Side-chain changes in a minibinder against a maize Sec20 family protein

The target was a Sec20 family protein from Zea mays, possibly a single domain of it: MDIRLYIRMDGVTQAVENLPRLNGSAQDALQLLKSLQFQLDLLAQQLPTFDEVQSGQATLKSWDEQYKKLRISLRNANL

The starting binder had this sequence: NSLNFFSEEDREIIEGNLDDAVSYLKKIKKNGLPPELADVASKIIMVLALLAGYTEEEGIEIIRSV

Here is the predicted structure of the unmutated complex.
Amino acid sequence: MDIRLYIRMDGVTQAVENLPRLNGSAQDALQLLKSLQFQLDLLAQQLPTFDEVQSGQATLKSWDEQYKKLRISLRNANL
Amino acid sequence: NSLNFFSEEDREIIEGNLDDAVSYLKKIKKNGLPPELADVASKIIMVLALLAGYTEEEGIEIIRSV
Repeated sequence: MDIRLYIRMDGVTQAVENLPRLNGSAQDALQLLKSLQFQLDLLAQQLPTFDEVQSGQATLKSWDEQYKKLRISLRNANL
Repeated sequence: NSLNFFSEEDREIIEGNLDDAVSYLKKIKKNGLPPELADVASKIIMVLALLAGYTEEEGIEIIRSV
């Protein structure tokens, strides 16, 4: 059995392999991050209990605040 | 390249978000939440790892250790 084939077939490897290729720019990576956070928010809002929805929303609120700091830092460095 | 752009302060922010994303994936797996949610959380972890300067292989290992 090829150990590399086994590793590539687990759900972690498959999810990562479907990630759009980053072009080596921090701008593109932050844009992708924001898109993924939006997808996470939509999925979390569909969870069956209030506690599950609220837990996802609290996580995303913290990440949105940090995302804004990173975006400002990137914009200022381009000056 | 341009993913090495961030300052040490910004990398600390990215590392903190990475730790939070790992914690959230742990909750997803512990509570049996939908695999679609785990997939998106895993992608977020990978992007944050790359922004923090980890290699793709290191990012995969972070996700797998969850």

Every structure and every effect on binding described here was predicted by computation rather than measured.

When D10->N/D20->F/E36->I/D39->N was introduced into the starting binder, the first reference, predicted binding declined sharply. Binder D10 had hydrogen-bonded to target S73, while D20, E36 and D39 had rested against target W63, L43 and A15, respectively. Four negative charges vanished together, but the mutant could not be placed reliably on the target, so the cause stayed unclear.

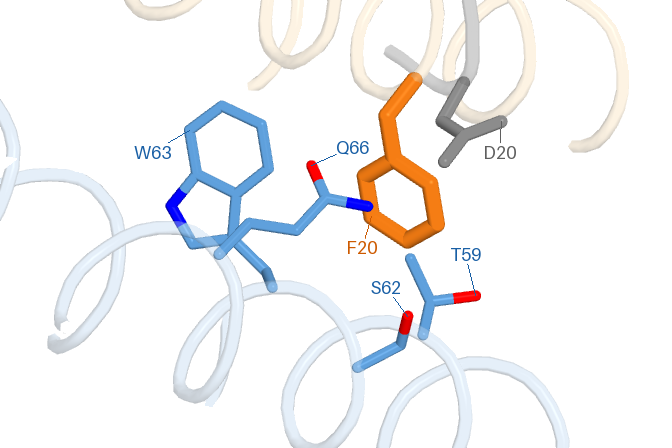
Binder D20->F near target T59, S62, W63 and Q66, with the old side chain gray, the new one orange and target residues blue. Dashes in these pictures mark polar contacts in a single prediction; the discussion ignores those that don't recur across predictions.

V40->I/A41->I was predicted to strengthen binding. In the binder's second helix, A41 had hardly reached target L40, whereas I41 lay against both L40 and W63. Binder I40 kept the valine's contacts with target Q39 and L40, though not L36. The added hydrophobic bulk probably filled spare room, although neither mutation was tested alone. This mutant became the reference.

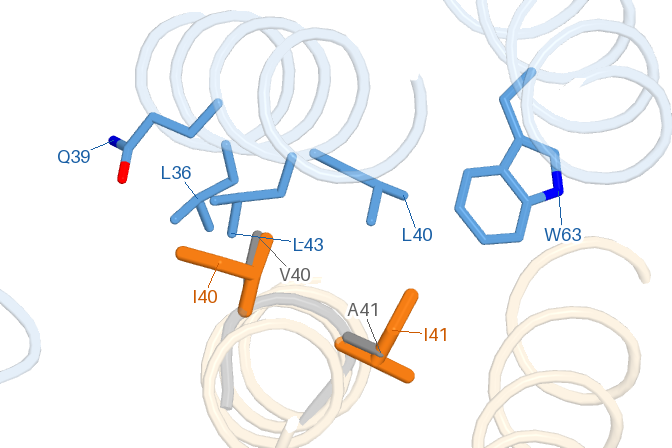
Binder V40->I/A41->I with target L36, Q39, L40, L43 and W63.

Against the new reference, L33->M/L37->Q was predicted to give a far poorer binder. Binder L37 had touched target L40, L43 and L47, but glutamine retained only L43. In the preceding loop, M33 lost the contact with target E52. A polar amide probably suited this row of leucines badly.

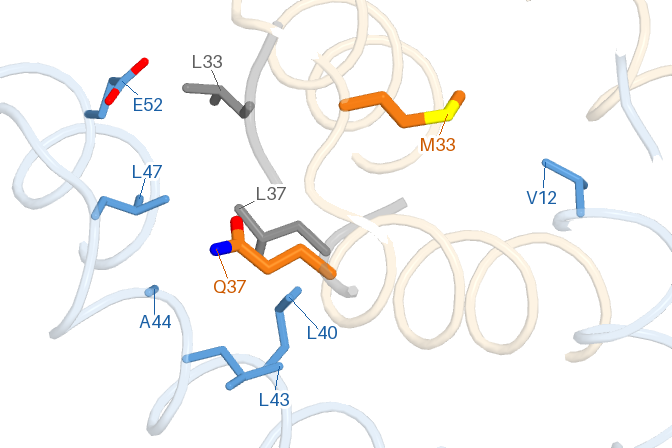
Binder L33->M/L37->Q with target L40, L43, L47 and E52.

With N1->I/L3->T/I41->K/V47->M, the modelled complex was much weaker, and no dependable arrangement emerged. Binder I41 had covered target L40 and W63, and V47 had sat among target L19, A29 and L32. A charge at the first site or a longer side chain at the second could have disrupted the packing.

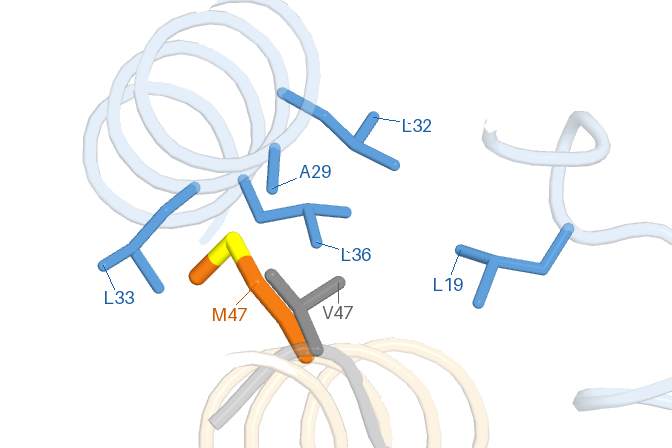
Binder V47->M, overlaid on the earlier pose, with target L19, A29, L32, L33 and L36.

N1->V/M46->K was expected to bind far more loosely than the reference. Binder residue 1 only grazed the target in either form. M46, in the second helix, had lain against target V16 and L19, but lysine kept only L19, and binder D39 and I63 lost their contacts with target A15 and V12. Placing a charge on this nonpolar patch was the likelier cause.

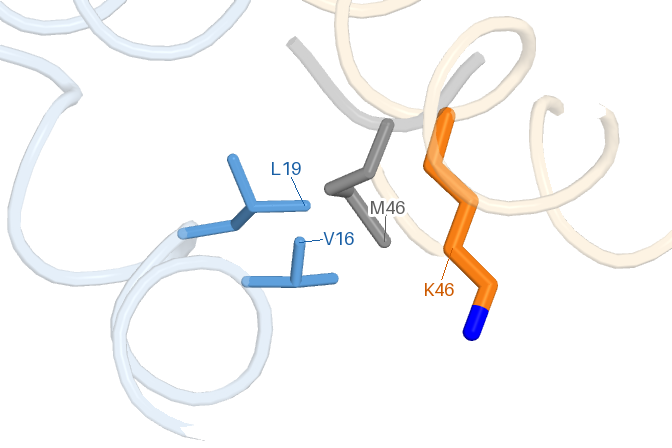
Binder M46->K beside target V16 and L19.

Predicted binding was impaired in I13->V/I44->R. In the first helix, binder I13 had touched target Q66 and L70, while the shorter valine only brushed L70, which binder F6 and D10 also lost. I44 had reached target L33, L36, L40 and W63, while arginine kept only W63. Either loss of hydrophobic packing could have mattered.

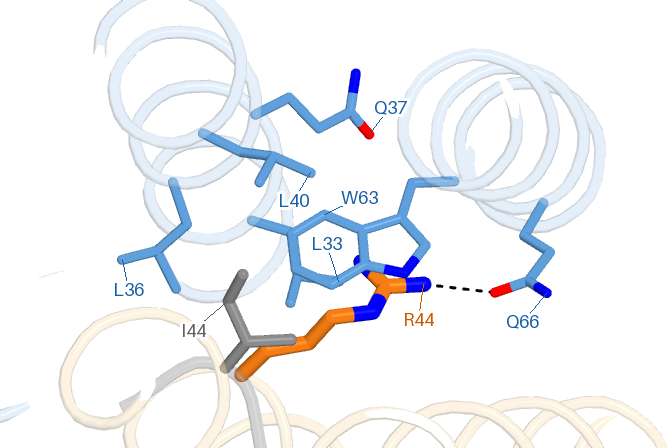
Binder I44->R with target L33, L36, Q37, L40, W63 and Q66.

When I44->M/L50->R was introduced, predicted binding fell steeply, and the binder's position became uncertain. Methionine replaced a branched side chain that had fitted against the target's leucines and W63, and arginine added a charge where binder L50 had skimmed target L22. The contacts did not reveal which mattered more.

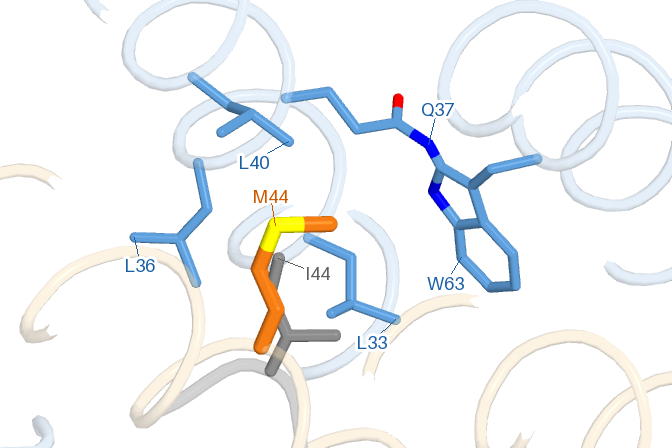
Binder I44->M with target L33, L36, Q37, L40 and W63.

D10->Q/L33->I/I44->N/V47->P was predicted to weaken binding greatly, with no trustworthy placement on the target. Binder I44 and V47 had together covered much of the leucine-rich surface from target A29 to L40. Asparagine offered little nonpolar surface, and proline, lacking a backbone amide hydrogen, may have distorted the second helix.

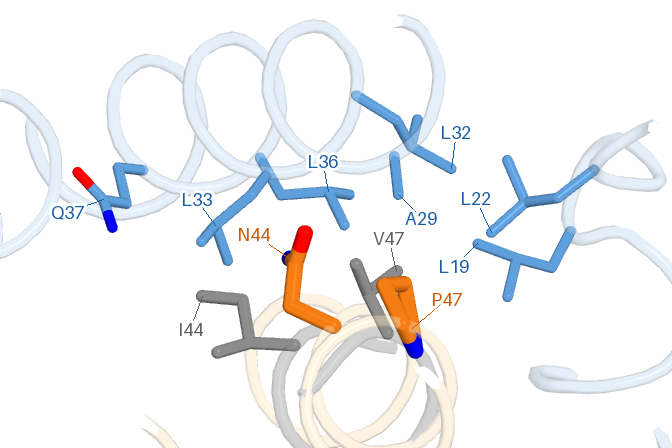
Binder I44->N/V47->P, overlaid on the earlier pose, with target L19, A29, L32, L33, L36 and Q37.

Against the reference, D20->Y/K27->G was predicted to make a much poorer binder. Y20 still touched target W63, as the aspartate had, but G27 lost the lysine's hydrogen bond to target S55. Glycine may also have destabilized the first helix, since the modest contact changes hardly explained so large a drop.

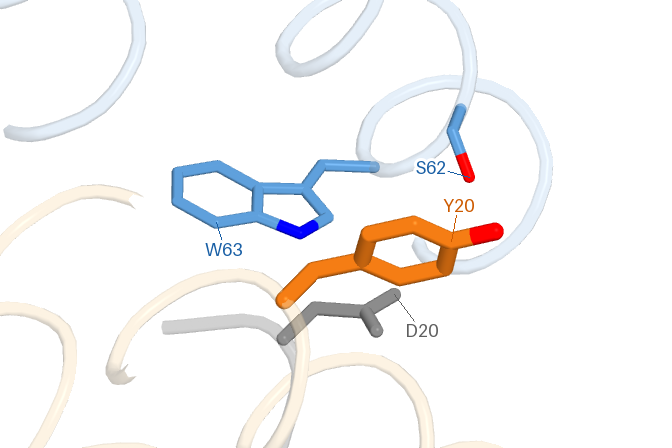
Binder D20->Y beside target S62 and W63.

With S2->M/N4->D/D20->S/I44->R, the modelled complex was tighter. Binder M2 exchanged a backbone hydrogen bond with target G24 for packing along G24, S25 and A26, while residue 4 still made no lasting contact. S20 added a hydrogen bond to target W63. R44 gave up target L33, L36 and L40, but stayed against W63 and hydrogen-bonded to Q37. Binder Y24 also gained target W63, and V47 gained target L33.

The same arginine had fared worse alongside I13->V, where it made no bond to Q37. Its value may have depended on its neighbours, or the other mutations may have decided both results. All four were carried forward in the new reference.

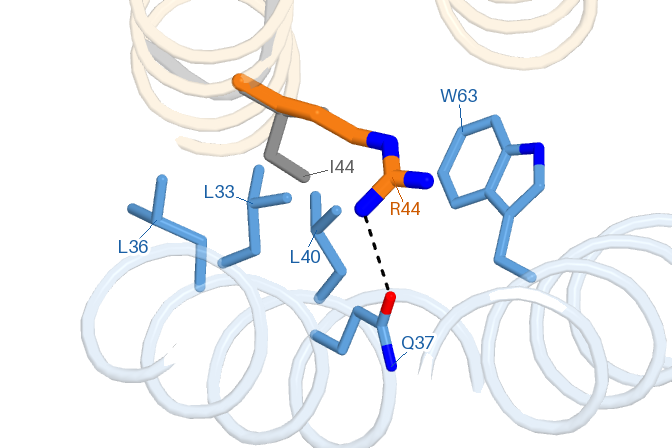
Binder I44->R with target L33, L36, Q37, L40 and W63.

E36->F/L51->S was expected to bind more loosely than this reference. Binder residue 36 made only glancing contact with target L43 before and after. L51 had covered target A26 and A29, whereas serine scarcely reached A29, and binder M2 and F5 lost contacts too. These small alanines probably needed a sizeable nonpolar partner to fill the space over them.

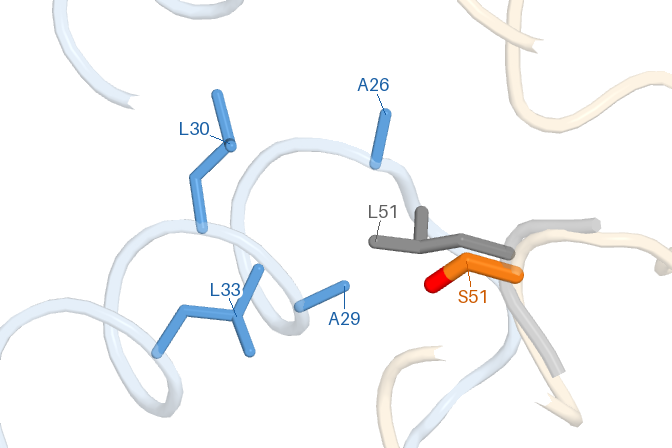
Binder L51->S with target A26, A29, L30 and L33.

Predicted binding was severely impaired in M2->Y/D10->Y/S20->G/R44->Q. It replaced the binder side chains that had hydrogen-bonded to target S73, W63 and Q37, and put a rigid ring where M2 had lain along target G24 to A26. Losing those bonds plausibly contributed, but the new complex was too uncertain to interpret.

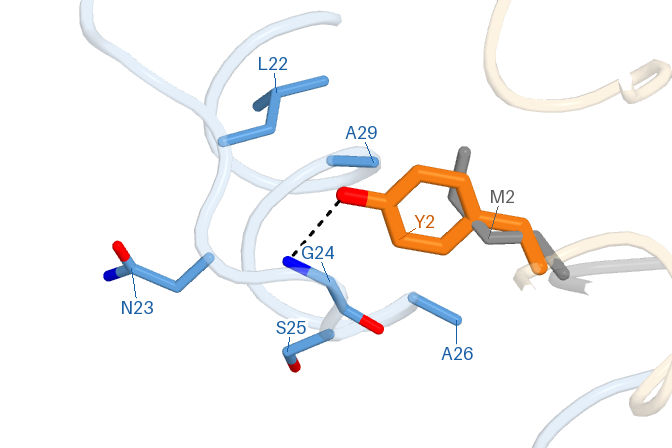
Binder M2->Y near target G24, S25, A26 and A29.

When I13->Y/A21->S/K27->Y/P34->D was introduced, predicted binding dropped markedly. Binder Y13 kept target K69 but lost Q66 and L70, and D34 lost the proline's contact with target L47. S21 stayed against target W63, and Y27 gained a hydrogen bond to target E52. That new bond apparently could not offset the hydrophobic packing lost at two separate sites.

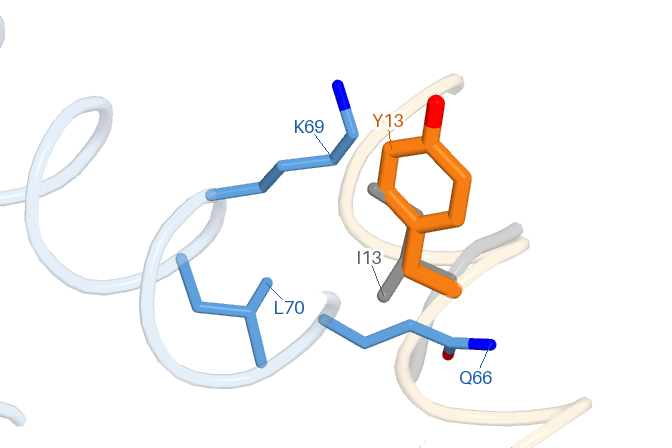
Binder I13->Y with target Q66, K69 and L70.

I13->H/V47->W was predicted to weaken binding greatly and left the binder without a reliable position. Binder V47 had nestled among target L19, A29, L32 and L33, a pocket probably too small for tryptophan. Histidine also put a polar ring where I13 had met target L70.

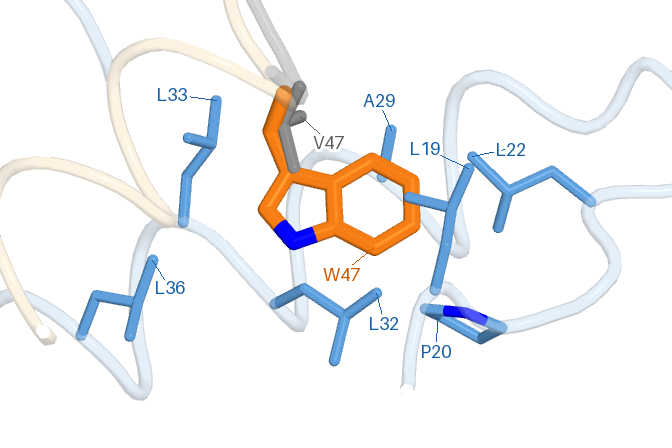
Binder V47->W with target L19, A29, L32, L33 and L36.

Against the reference, Y24->V/K43->W/R44->F/V47->D was predicted to give a far poorer binder, again of uncertain placement. Binder Y24 had touched target G56 and W63, and K43 had lain along target L19 and L36. Phenylalanine could not reproduce the R44 bond to target Q37, and burying aspartate in the valine's nonpolar pocket was probably costly.

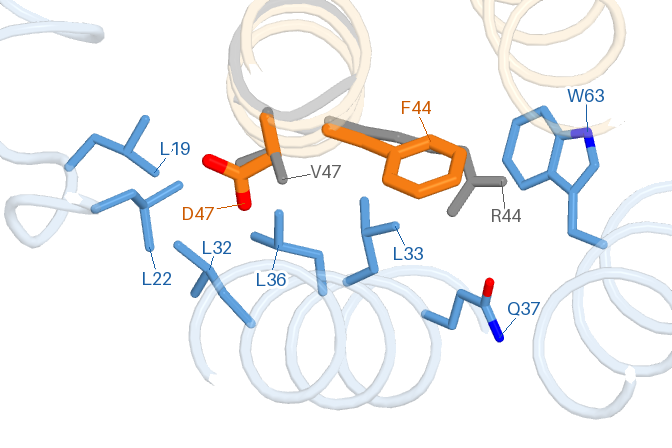
Binder R44->F/V47->D, overlaid on the earlier pose, with target L19, L32, L33, L36, Q37 and W63.

With S20->D/P34->V/L37->V/R64->N, the modelled complex was weaker. Binder D20 lost the serine's bond to target W63, and N64, in the third helix, lost the arginine's bond to target T13 and contact with V12. V34 only grazed target L47, while V37 touched target L40 in place of L43 and L47. Polar and nonpolar losses may both have contributed.

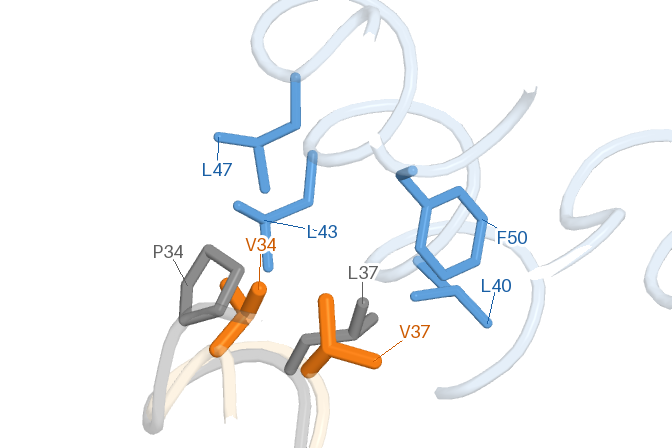
Binder P34->V/L37->V with target L40, L43, L47 and F50.

F5->Q/D10->A/E15->R/K27->A was expected to bind much more loosely than the reference. Binder Q5 hydrogen-bonded to the backbone of target G24, abandoning the phenylalanine's contact with L74, and A10 could not bond to target S73. Binder residues 15 and 27 had little contact in either form. The whole binder shifted, suggesting that F5 and D10 had helped to anchor it.

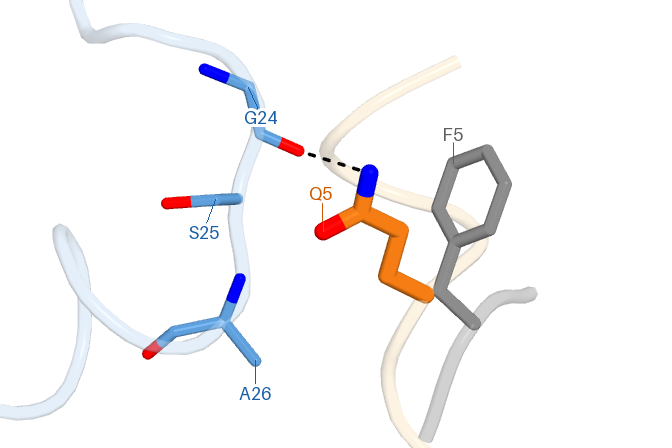
Binder F5->Q, with the old binder overlaid on the new pose, near target G24, S25 and A26.

Predicted binding was impaired in I60->T/I63->F. Binder residue 60 stayed at the margin, and F63 reached target M9 as well as the V12 that isoleucine had touched. However, neighbouring R64 lost its hydrogen bond to target T13. The larger ring or the polar threonine may have altered how the third helix sat.

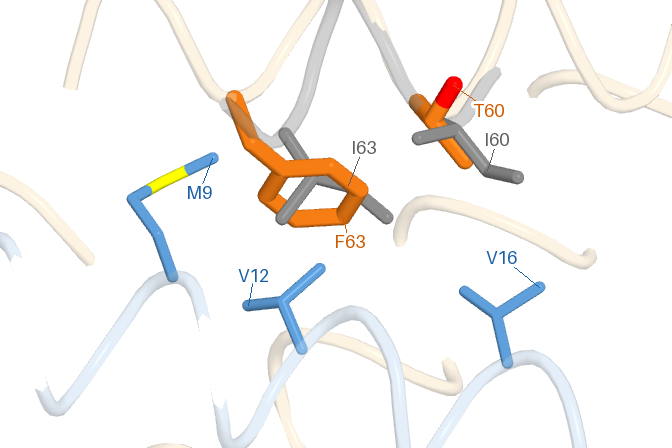
Binder I60->T/I63->F with target M9, V12 and V16.

The best design carried S2->M/N4->D/D20->S/V40->I/A41->I/I44->R and was predicted to bind far better than the start, with a confidently modelled interface. Its sequence was: NMLDFFSEEDREIIEGNLDSAVSYLKKIKKNGLPPELADIISKRIMVLALLAGYTEEEGIEIIRSV

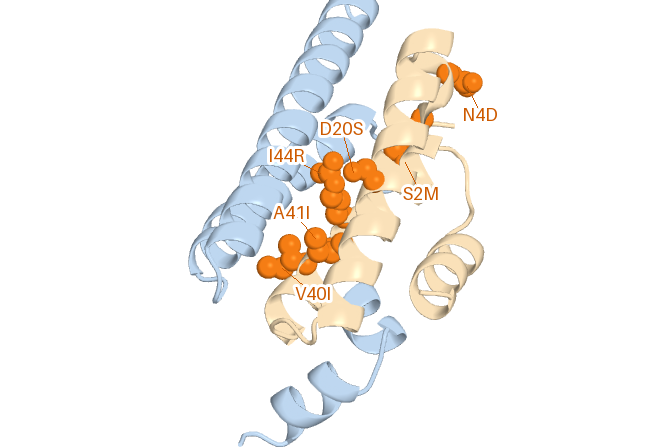
The whole final complex, with the target pale blue, the binder pale orange and side chains that differ from the start as orange spheres.

Overall, the predictions favored a largely hydrophobic second helix laid along the target's leucine-rich surface, although mutations always came in groups and each position's preference was therefore an inference. Binder L37 covered target L43 and L47, helped by P34, and isoleucines at 40 and 41 met target L40. Further along, M46 covered target V16 and L19, a compact V47 fitted beside target A29, and L51 filled the space over target A26 and A29. Binder F5 and I13 supplied nonpolar partners for target L74 and L70.

Around this core, the predictions favored hydrogen bonds from binder D10 to target S73, S20 to target W63, R44 to target Q37 and R64 to target T13, with R44 seen in an improved design only alongside M2, D4 and S20. They disfavored mutants with charges at binder positions 41, 46 or 47, polar residues at 5, 37 or 51, a shorter or aromatic residue at 13, extra bulk at 47, or glycine or proline introduced into the contacting helices.